The target is a PqqD family protein from the Bacteroidota/Chlorobiota group.

Target sequence: MMMRQFEVPGYAAVSDTGFVFLGNTGETFNMNELAKEIYEQFKLHKNTDDIFNYVLENYEVDRQTFERDFDDFINRLLSFGLVKEL

Starting nanobody, numbered sequentially along the chain: EVQLVESGGGLVQAGGSLRLFCAASGFTVRRYEMAWLRQAPGKRREWVALITIRGRIYYADSVKDRFTISRDNAKNTVSLQMNSLKPEDTAIYFCARHGLIGFDLWGQGTQVTVSS

Predicted starting complex, target first:
Amino acid sequence: MMMRQFEVPGYAAVSDTGFVFLGNTGETFNMNELAKEIYEQFKLHKNTDDIFNYVLENYEVDRQTFERDFDDFINRLLSFGLVKEL
Amino acid sequence: EVQLVESGGGLVQAGGSLRLFCAASGFTVRRYEMAWLRQAPGKRREWVALITIRGRIYYADSVKDRFTISRDNAKNTVSLQMNSLKPEDTAIYFCARHGLIGFDLWGQGTQVTVSS
């Protein structure tokens, strides 16, 4: 997995129930608990390898399944404007 | 193949109780955030209850203190105990799996009808 870094735009907000709000467009997105934790790691400027290892250490996930889901998640975040790649 | 199947719906008098069940196959409910949602005639589908991977539980304000979500990891099921039912609880109830973004797997739904 290639190391990648992302930033979260300042107008994005995450609620306790997993909604993410983009203040500049008014769009909302539903993230589950794991997705919210991953998104917070991007706010802390963690790279993809660090986040991947964090999830494997703290969640009972299948490695290969999560690898695919994580890649898809990143692509969806990029397409929605919820992150920018550095 | 992954699947969710709801059961336990039916007709009940106001003030009564029902327990809904959601059986999962092809994946383990323990590894996912699971939810119950409902859709009343002519209304948008709304979430009702959520149970996270780590077991944290959230309820919509309209059902708080009346409904209880639970997860049985051994039976691979999620259930919804509904007490003090009101006519406005009448809806099709759906079990759903919450992916990283949005719900990515749905059951067919089970009808709950609360008569006054």

All structures and outcomes below came from computational prediction, and none was confirmed by experiment.

## Mutant 1: R31Y/E33N

In the binder's CDR1, Arg31 formed a salt bridge with target Glu60, while Glu33 lay against target Asn32 and hydrogen-bonded to the backbone of the target's own Glu33. Replacing them with tyrosine and asparagine made predicted affinity far lower, and the complex could not be placed reliably. The loss of either polar interaction could have been responsible. The starting design remained the current lead.

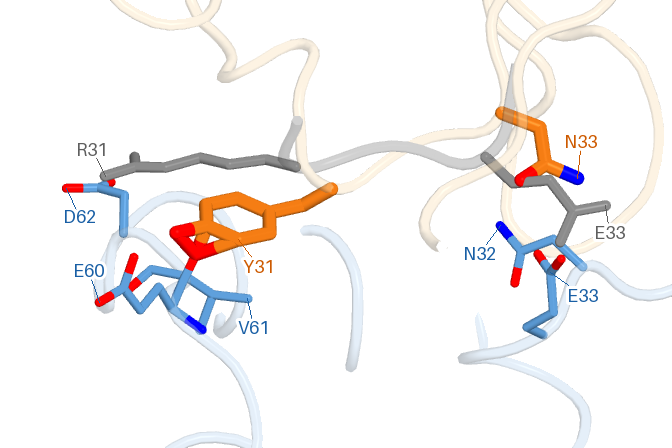
R31Y/E33N near target Asn32, Glu33, Glu60 and Asp62, with old side chains in gray, new ones in orange and target residues in blue. Only one of the repeated predictions is pictured each time, with dashes for its possible hydrogen bonds; only those that persist from model to model count as bonds in the text.

## Mutant 2: I53K

Binder Ile53, in CDR2, rested against target Tyr59. A lysine here was predicted to weaken binding severely and was dropped. No dependable binding arrangement emerged, perhaps because a flexible, charged side chain was a poor substitute for a compact hydrophobic one beside the aromatic ring.

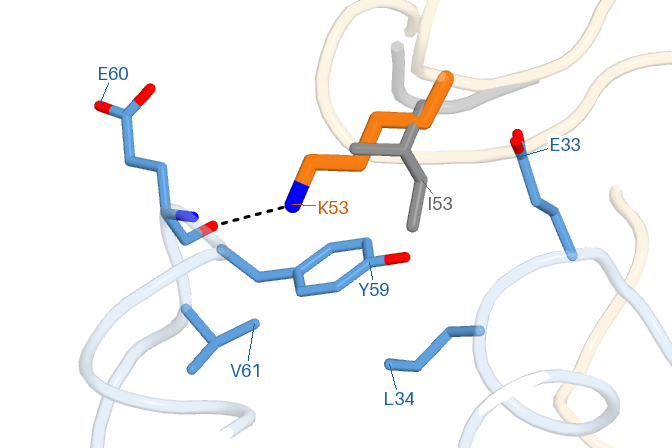
I53K with target Leu34, Tyr59, Glu60 and Val61.

## Mutant 3: L100N

Leu100 in the binder's CDR3 made a backbone hydrogen bond with target Asn32 and nestled among Leu34, Ala35, Asp69 and Phe73. With asparagine in its place, computed binding went down sharply, leaving the current lead unchanged. The binder's position became uncertain. A polar amide probably could not replace leucine in this largely hydrophobic patch.

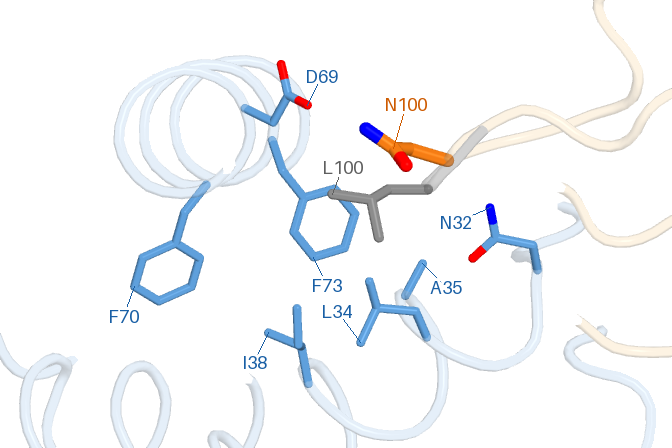
L100N among target Asn32, Leu34, Ala35, Asp69 and Phe73.

## Mutant 4: G102D

Further along CDR3, binder Gly102 paired backbone to backbone with Asn30, on a target strand. The change to aspartate was computed to be favorable, and this mutant became the current lead.

Asp102 kept the pairing, added a side-chain hydrogen bond to the Asn30 backbone and touched target Phe29. These additions likely secured the loop against the strand. Elsewhere, binder Arg31 moved its salt bridge from target Glu60 to Asp62 and also reached Val61.

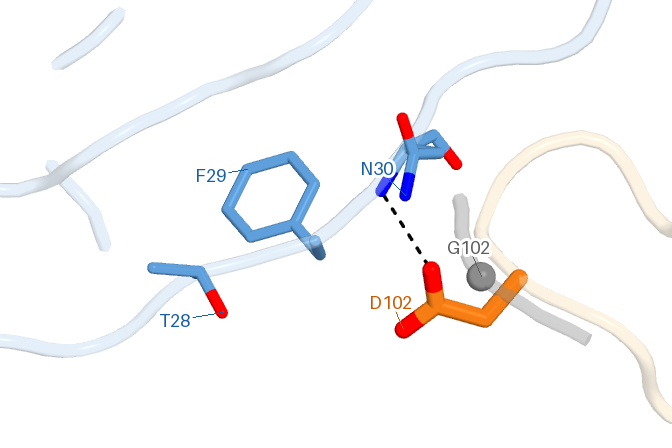
G102D beside target Thr28, Phe29 and Asn30.

## Mutant 5: T52E/G99K

Binder Thr52 in CDR2 touched and hydrogen-bonded to target Glu33, and Gly99 in CDR3 bonded through its backbone to target Asn32. The double mutant was far inferior by the score and was discarded. It yielded no trustworthy complex. Glu52 may have been repelled by the target glutamate, or Lys99 may have crowded the loop, but their effects could not be separated.

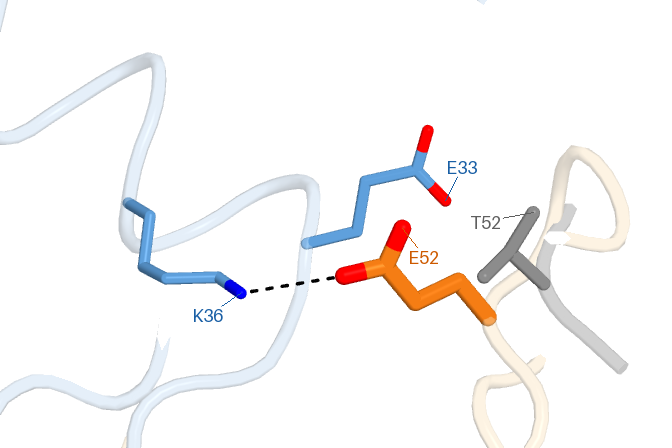
The T52E mutation with target Glu33 and Lys36.

## Mutant 6: Y32H/R54K

Tyr32 in the binder's CDR1 only grazed target Thr65. Arg54 in CDR2 was more involved, forming a salt bridge with target Glu37, hydrogen-bonding to the Asn58 backbone and leaning on Tyr59. Predicted affinity was higher with histidine and lysine at these positions, so both were carried forward.

His32 made no consistent contact, Lys54 retained only the packing on Tyr59, and binder Arg31 stopped packing against target Asp62. These losses did not explain the gain, and neither mutation could be credited alone.

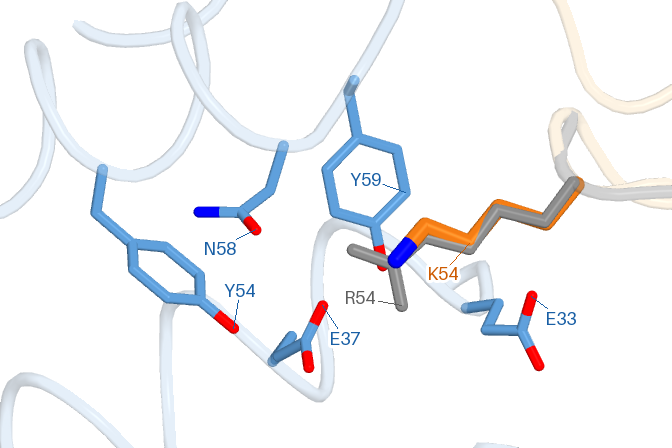
The R54K mutation near target Glu37, Asn58 and Tyr59.

## Mutant 7: F103Y

Binder Phe103, in CDR3, had no lasting contact with the target. Adding a hydroxyl to make tyrosine was predicted to strengthen binding, and the mutant took over as the current lead. Tyr103 also stayed clear of the target, so any benefit was presumably indirect, perhaps through the conformation of the loop.

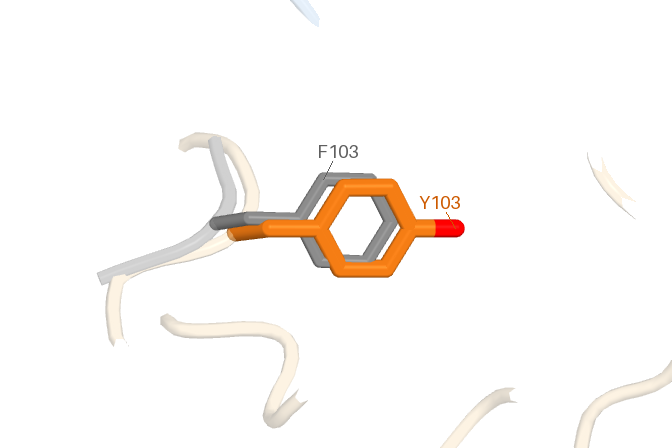
F103Y, with no target residue near enough to be drawn.

## Mutant 8: I53V

This mutation shortened binder Ile53, the neighbor of target Tyr59, by one carbon. It was computed to be highly unfavorable, and isoleucine stayed. Valine still touched Tyr59, so no lost partner accounted for the drop. Together with the lysine result, this suggested that the site needed a particular size and shape as well as hydrophobicity.

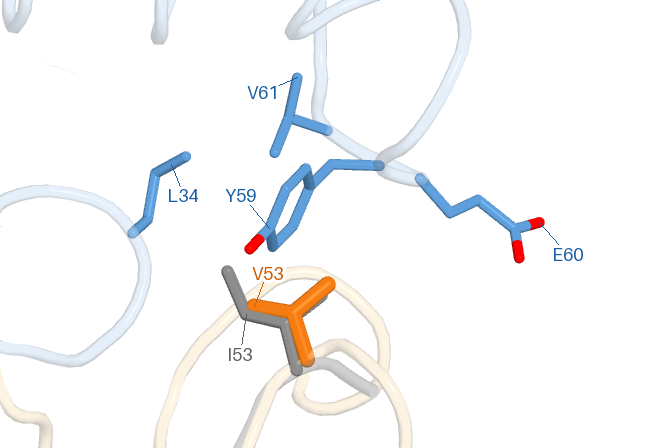
I53V with target Leu34, Tyr59 and Val61.

## Mutant 9: L100Y

Here a tyrosine replaced binder Leu100, which sat among target Leu34, Ala35, Asp69 and Phe73. Computed binding went down, and the mutation was not kept.

Tyr100 preserved those contacts and the backbone bond to Asn32, and binder Ile101 picked up target Phe80. However, binder Arg31 lost its packing on target Glu60 and Val61, and Asp102 came away from Phe29. The larger ring may have shifted the whole binder, in a patch that seemed to suit leucine better than either a bulky or a polar residue.

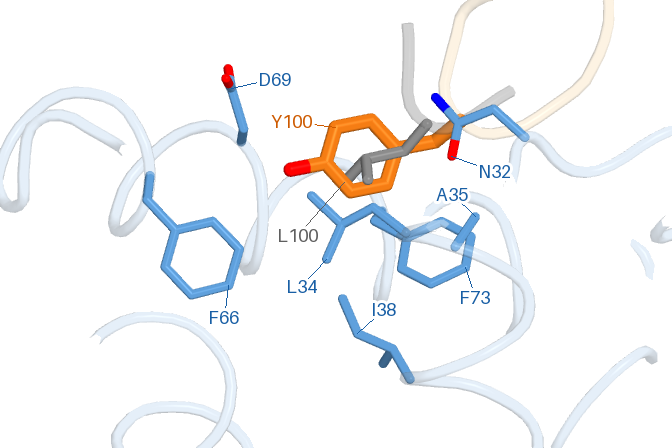
L100Y among target Leu34, Ala35, Ile38, Phe66, Asp69 and Phe73.

## Mutant 10: I53L/I101L

Two binder isoleucines became leucines: Ile53, against target Tyr59, and Ile101 in CDR3, against target Phe29, Phe73 and Arg76. The result was inferior by the score, and the current lead held.

Leu53 additionally reached target Leu34 and Val61. Leu101 added Phe80 and a backbone hydrogen bond to Arg76, while binder His98 gained target Met31. The wider contacts did not explain the decline, though isoleucine's branching close to the backbone may have fitted better at one or both sites.

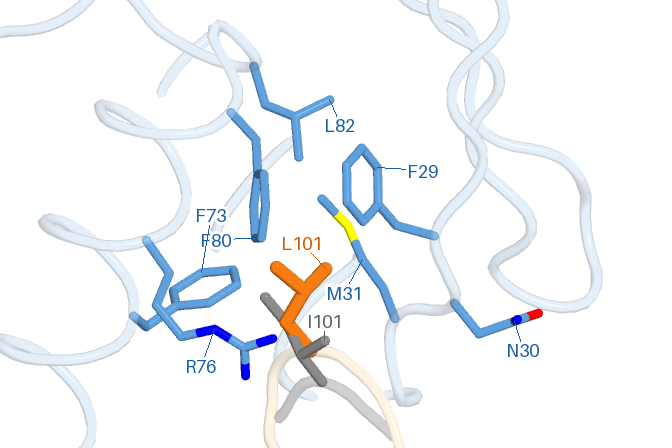
The I101L mutation with target Phe29, Phe73, Arg76 and Phe80.

## Mutant 11: R56M/D102P

Binder Arg56 in CDR2 formed a salt bridge with target Glu33, and Asp102 touched target Phe29 while bonding to the Asn30 backbone. Substituting methionine and proline left predicted affinity much lower, and both were set aside. The model found no convincing way to dock this mutant. Methionine cannot form a salt bridge, and proline lacks both a backbone NH and aspartate's carboxylate, so either could have done the damage.

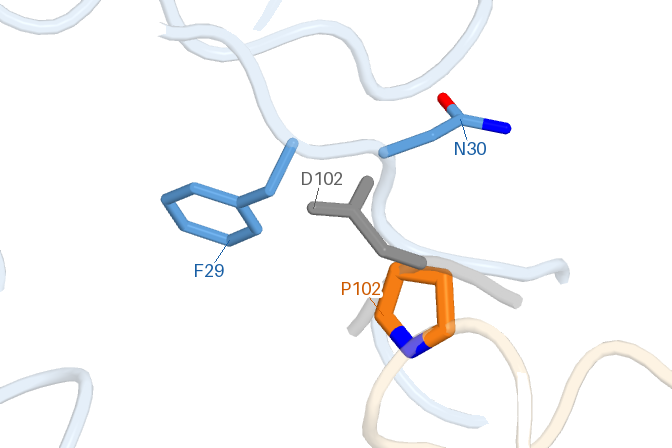
The D102P mutation beside target Phe29 and Asn30.

## Mutant 12: K54Y

Binder Lys54, which lay against target Tyr59, was changed to tyrosine. This was predicted to weaken binding greatly, so lysine was retained. Tyr54 kept the Tyr59 contact and added a hydrogen bond to the target's Asn58 backbone, and binder Ile53 reached target Leu34. Those gains may have been outweighed by the loss of a positive charge near acidic target residues such as Glu37.

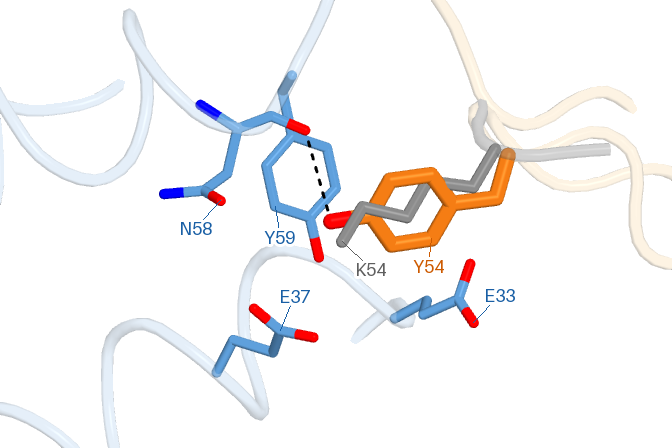
K54Y near target Glu33, Glu37, Asn58 and Tyr59.

## Mutant 13: R30K/R31H

In CDR1, binder Arg30 formed a salt bridge with target Glu60, and Arg31 rested on Glu60 and Val61. The version with lysine and histidine was superior by the score and became the current lead.

Lys30 maintained the salt bridge, His31 extended its packing to target Asp62, and binder Ile53 gained target Leu34. The shorter side chains may have settled more closely against this acidic loop, although the benefit could only be assigned to the pair.

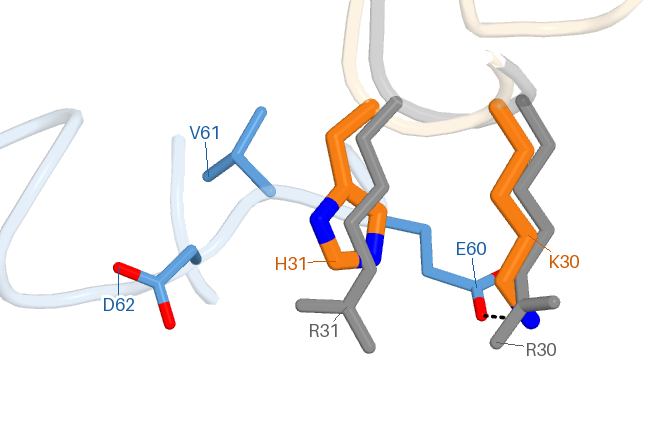
R30K/R31H against target Glu60, Val61 and Asp62.

## Mutant 14: D102G

This mutation returned binder Asp102, with its contacts to target Phe29 and Asn30, to the original glycine. Computed binding went down, and aspartate stayed in place.

The backbone pairing survived, but the extra hydrogen bond disappeared, and neither residue 102 nor Ile101 touched Phe29. Binder His98 gained a hydrogen bond to target Asn30 and contact with Met31, and Ile101 reached Phe80, apparently without making up the difference. Aspartate had now been preferred over glycine in two different backgrounds.

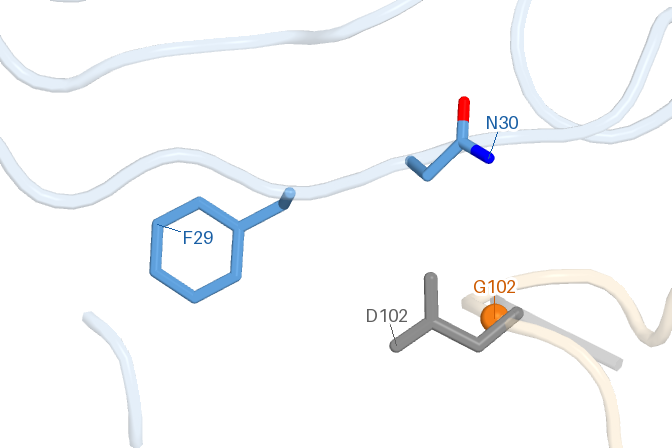
D102G beside target Phe29 and Asn30.

## Mutant 15: G99E

Binder Gly99, whose backbone bonded to target Asn32, was replaced with glutamate. The mutation was computed to be strongly unfavorable and was rejected. The backbone bond remained, but the new carboxylate sat close to target Asp69, and binder Ile53 lost target Leu34. Charge repulsion was a likely cause. Since the earlier double mutant containing Lys99 also fared badly, there may simply have been little room for a side chain.

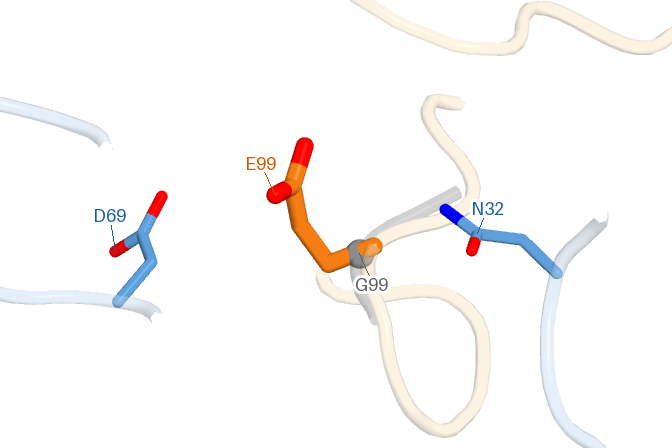
G99E with target Asn32 and Asp69.

## Mutant 16: K54R/D102G

Two starting residues were restored together, replacing binder Lys54 against target Tyr59 and Asp102 against target Phe29 and Asn30. Predicted affinity was lower, so the current lead stood.

Arg54 kept Tyr59 and recovered its hydrogen bond to the Asn58 backbone, but not its salt bridge with Glu37. Gly102 again gave up the side-chain bond and the Phe29 contact. Because D102G had been unfavorable by itself, this result said little about arginine versus lysine.

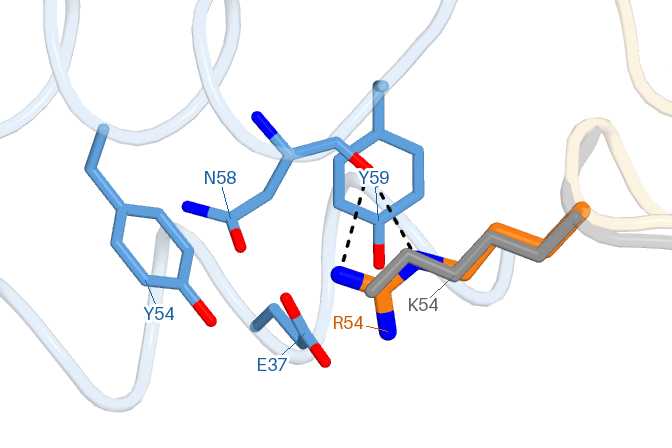
The K54R mutation near target Glu37, Asn58 and Tyr59.

## Mutant 17: H31I/R56K

Binder His31 spanned target Glu60, Val61 and Asp62, while Arg56 held its salt bridge with target Glu33. Changing them to isoleucine and lysine was predicted to weaken binding by a wide margin, and neither was adopted. Ile31 touched only Glu60, and Lys56 had no stable partner despite keeping the positive charge. Either loss could have explained the result.

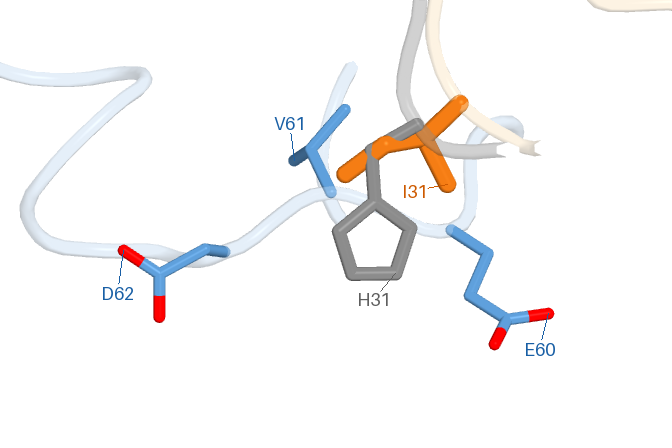
The H31I mutation with target Glu60, Val61 and Asp62.

## The resulting design

The best design overall was mutant 13, which carried R30K/R31H/Y32H/R54K/G102D/F103Y. It was far superior to the starting nanobody by the score, and its interface was predicted with confidence.

Final sequence: EVQLVESGGGLVQAGGSLRLFCAASGFTVKHHEMAWLRQAPGKRREWVALITIKGRIYYADSVKDRFTISRDNAKNTVSLQMNSLKPEDTAIYFCARHGLIDYDLWGQGTQVTVSS

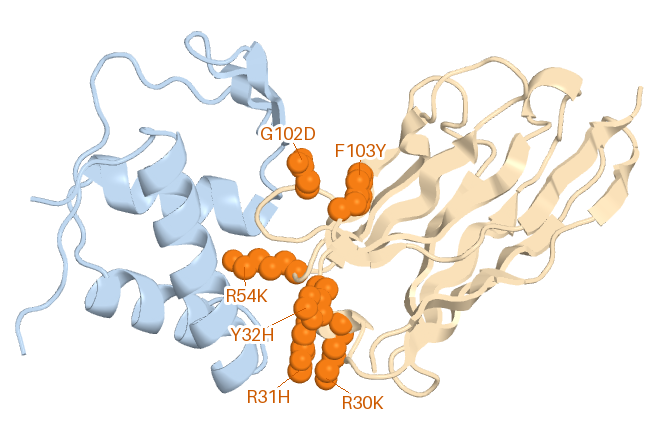
The whole final complex, with the target in pale blue, the binder in pale orange and the mutated side chains as orange spheres.

## What this target wants from a binder

The predictions favored a CDR3 that combined backbone hydrogen bonds with well-fitted hydrophobic side chains. Binder His98, Gly99 and Leu100 bonded to target Asn32, with Leu100 also lying among Leu34, Ala35 and Phe73, and Ile101 against Phe29, Phe73 and Arg76. Aspartate was preferred at binder position 102, where it gripped the target's Asn30 backbone. Tyrosine was favored at 103 despite making no steady contact.

Around that core, the better-scoring designs met an acidic surface with basic or polar residues. Binder Lys30 and His31 covered the target loop from Glu60 to Asp62, Thr52 and Arg56 engaged target Glu33, and the binder's own Glu33 bonded to that residue's backbone. Target Tyr59 was best served by isoleucine at binder position 53, with a positively charged neighbor at 54. The evidence for binder positions 30 to 33, 52, 56 and 101 came only from paired mutations and was less certain.

The predictions argued against lysine or valine at binder position 53, tyrosine at 54, an acidic side chain at 99, asparagine or tyrosine at 100, and glycine at 102. Extra contacts alone were a poor guide, since several mutants gained them while computed binding went down.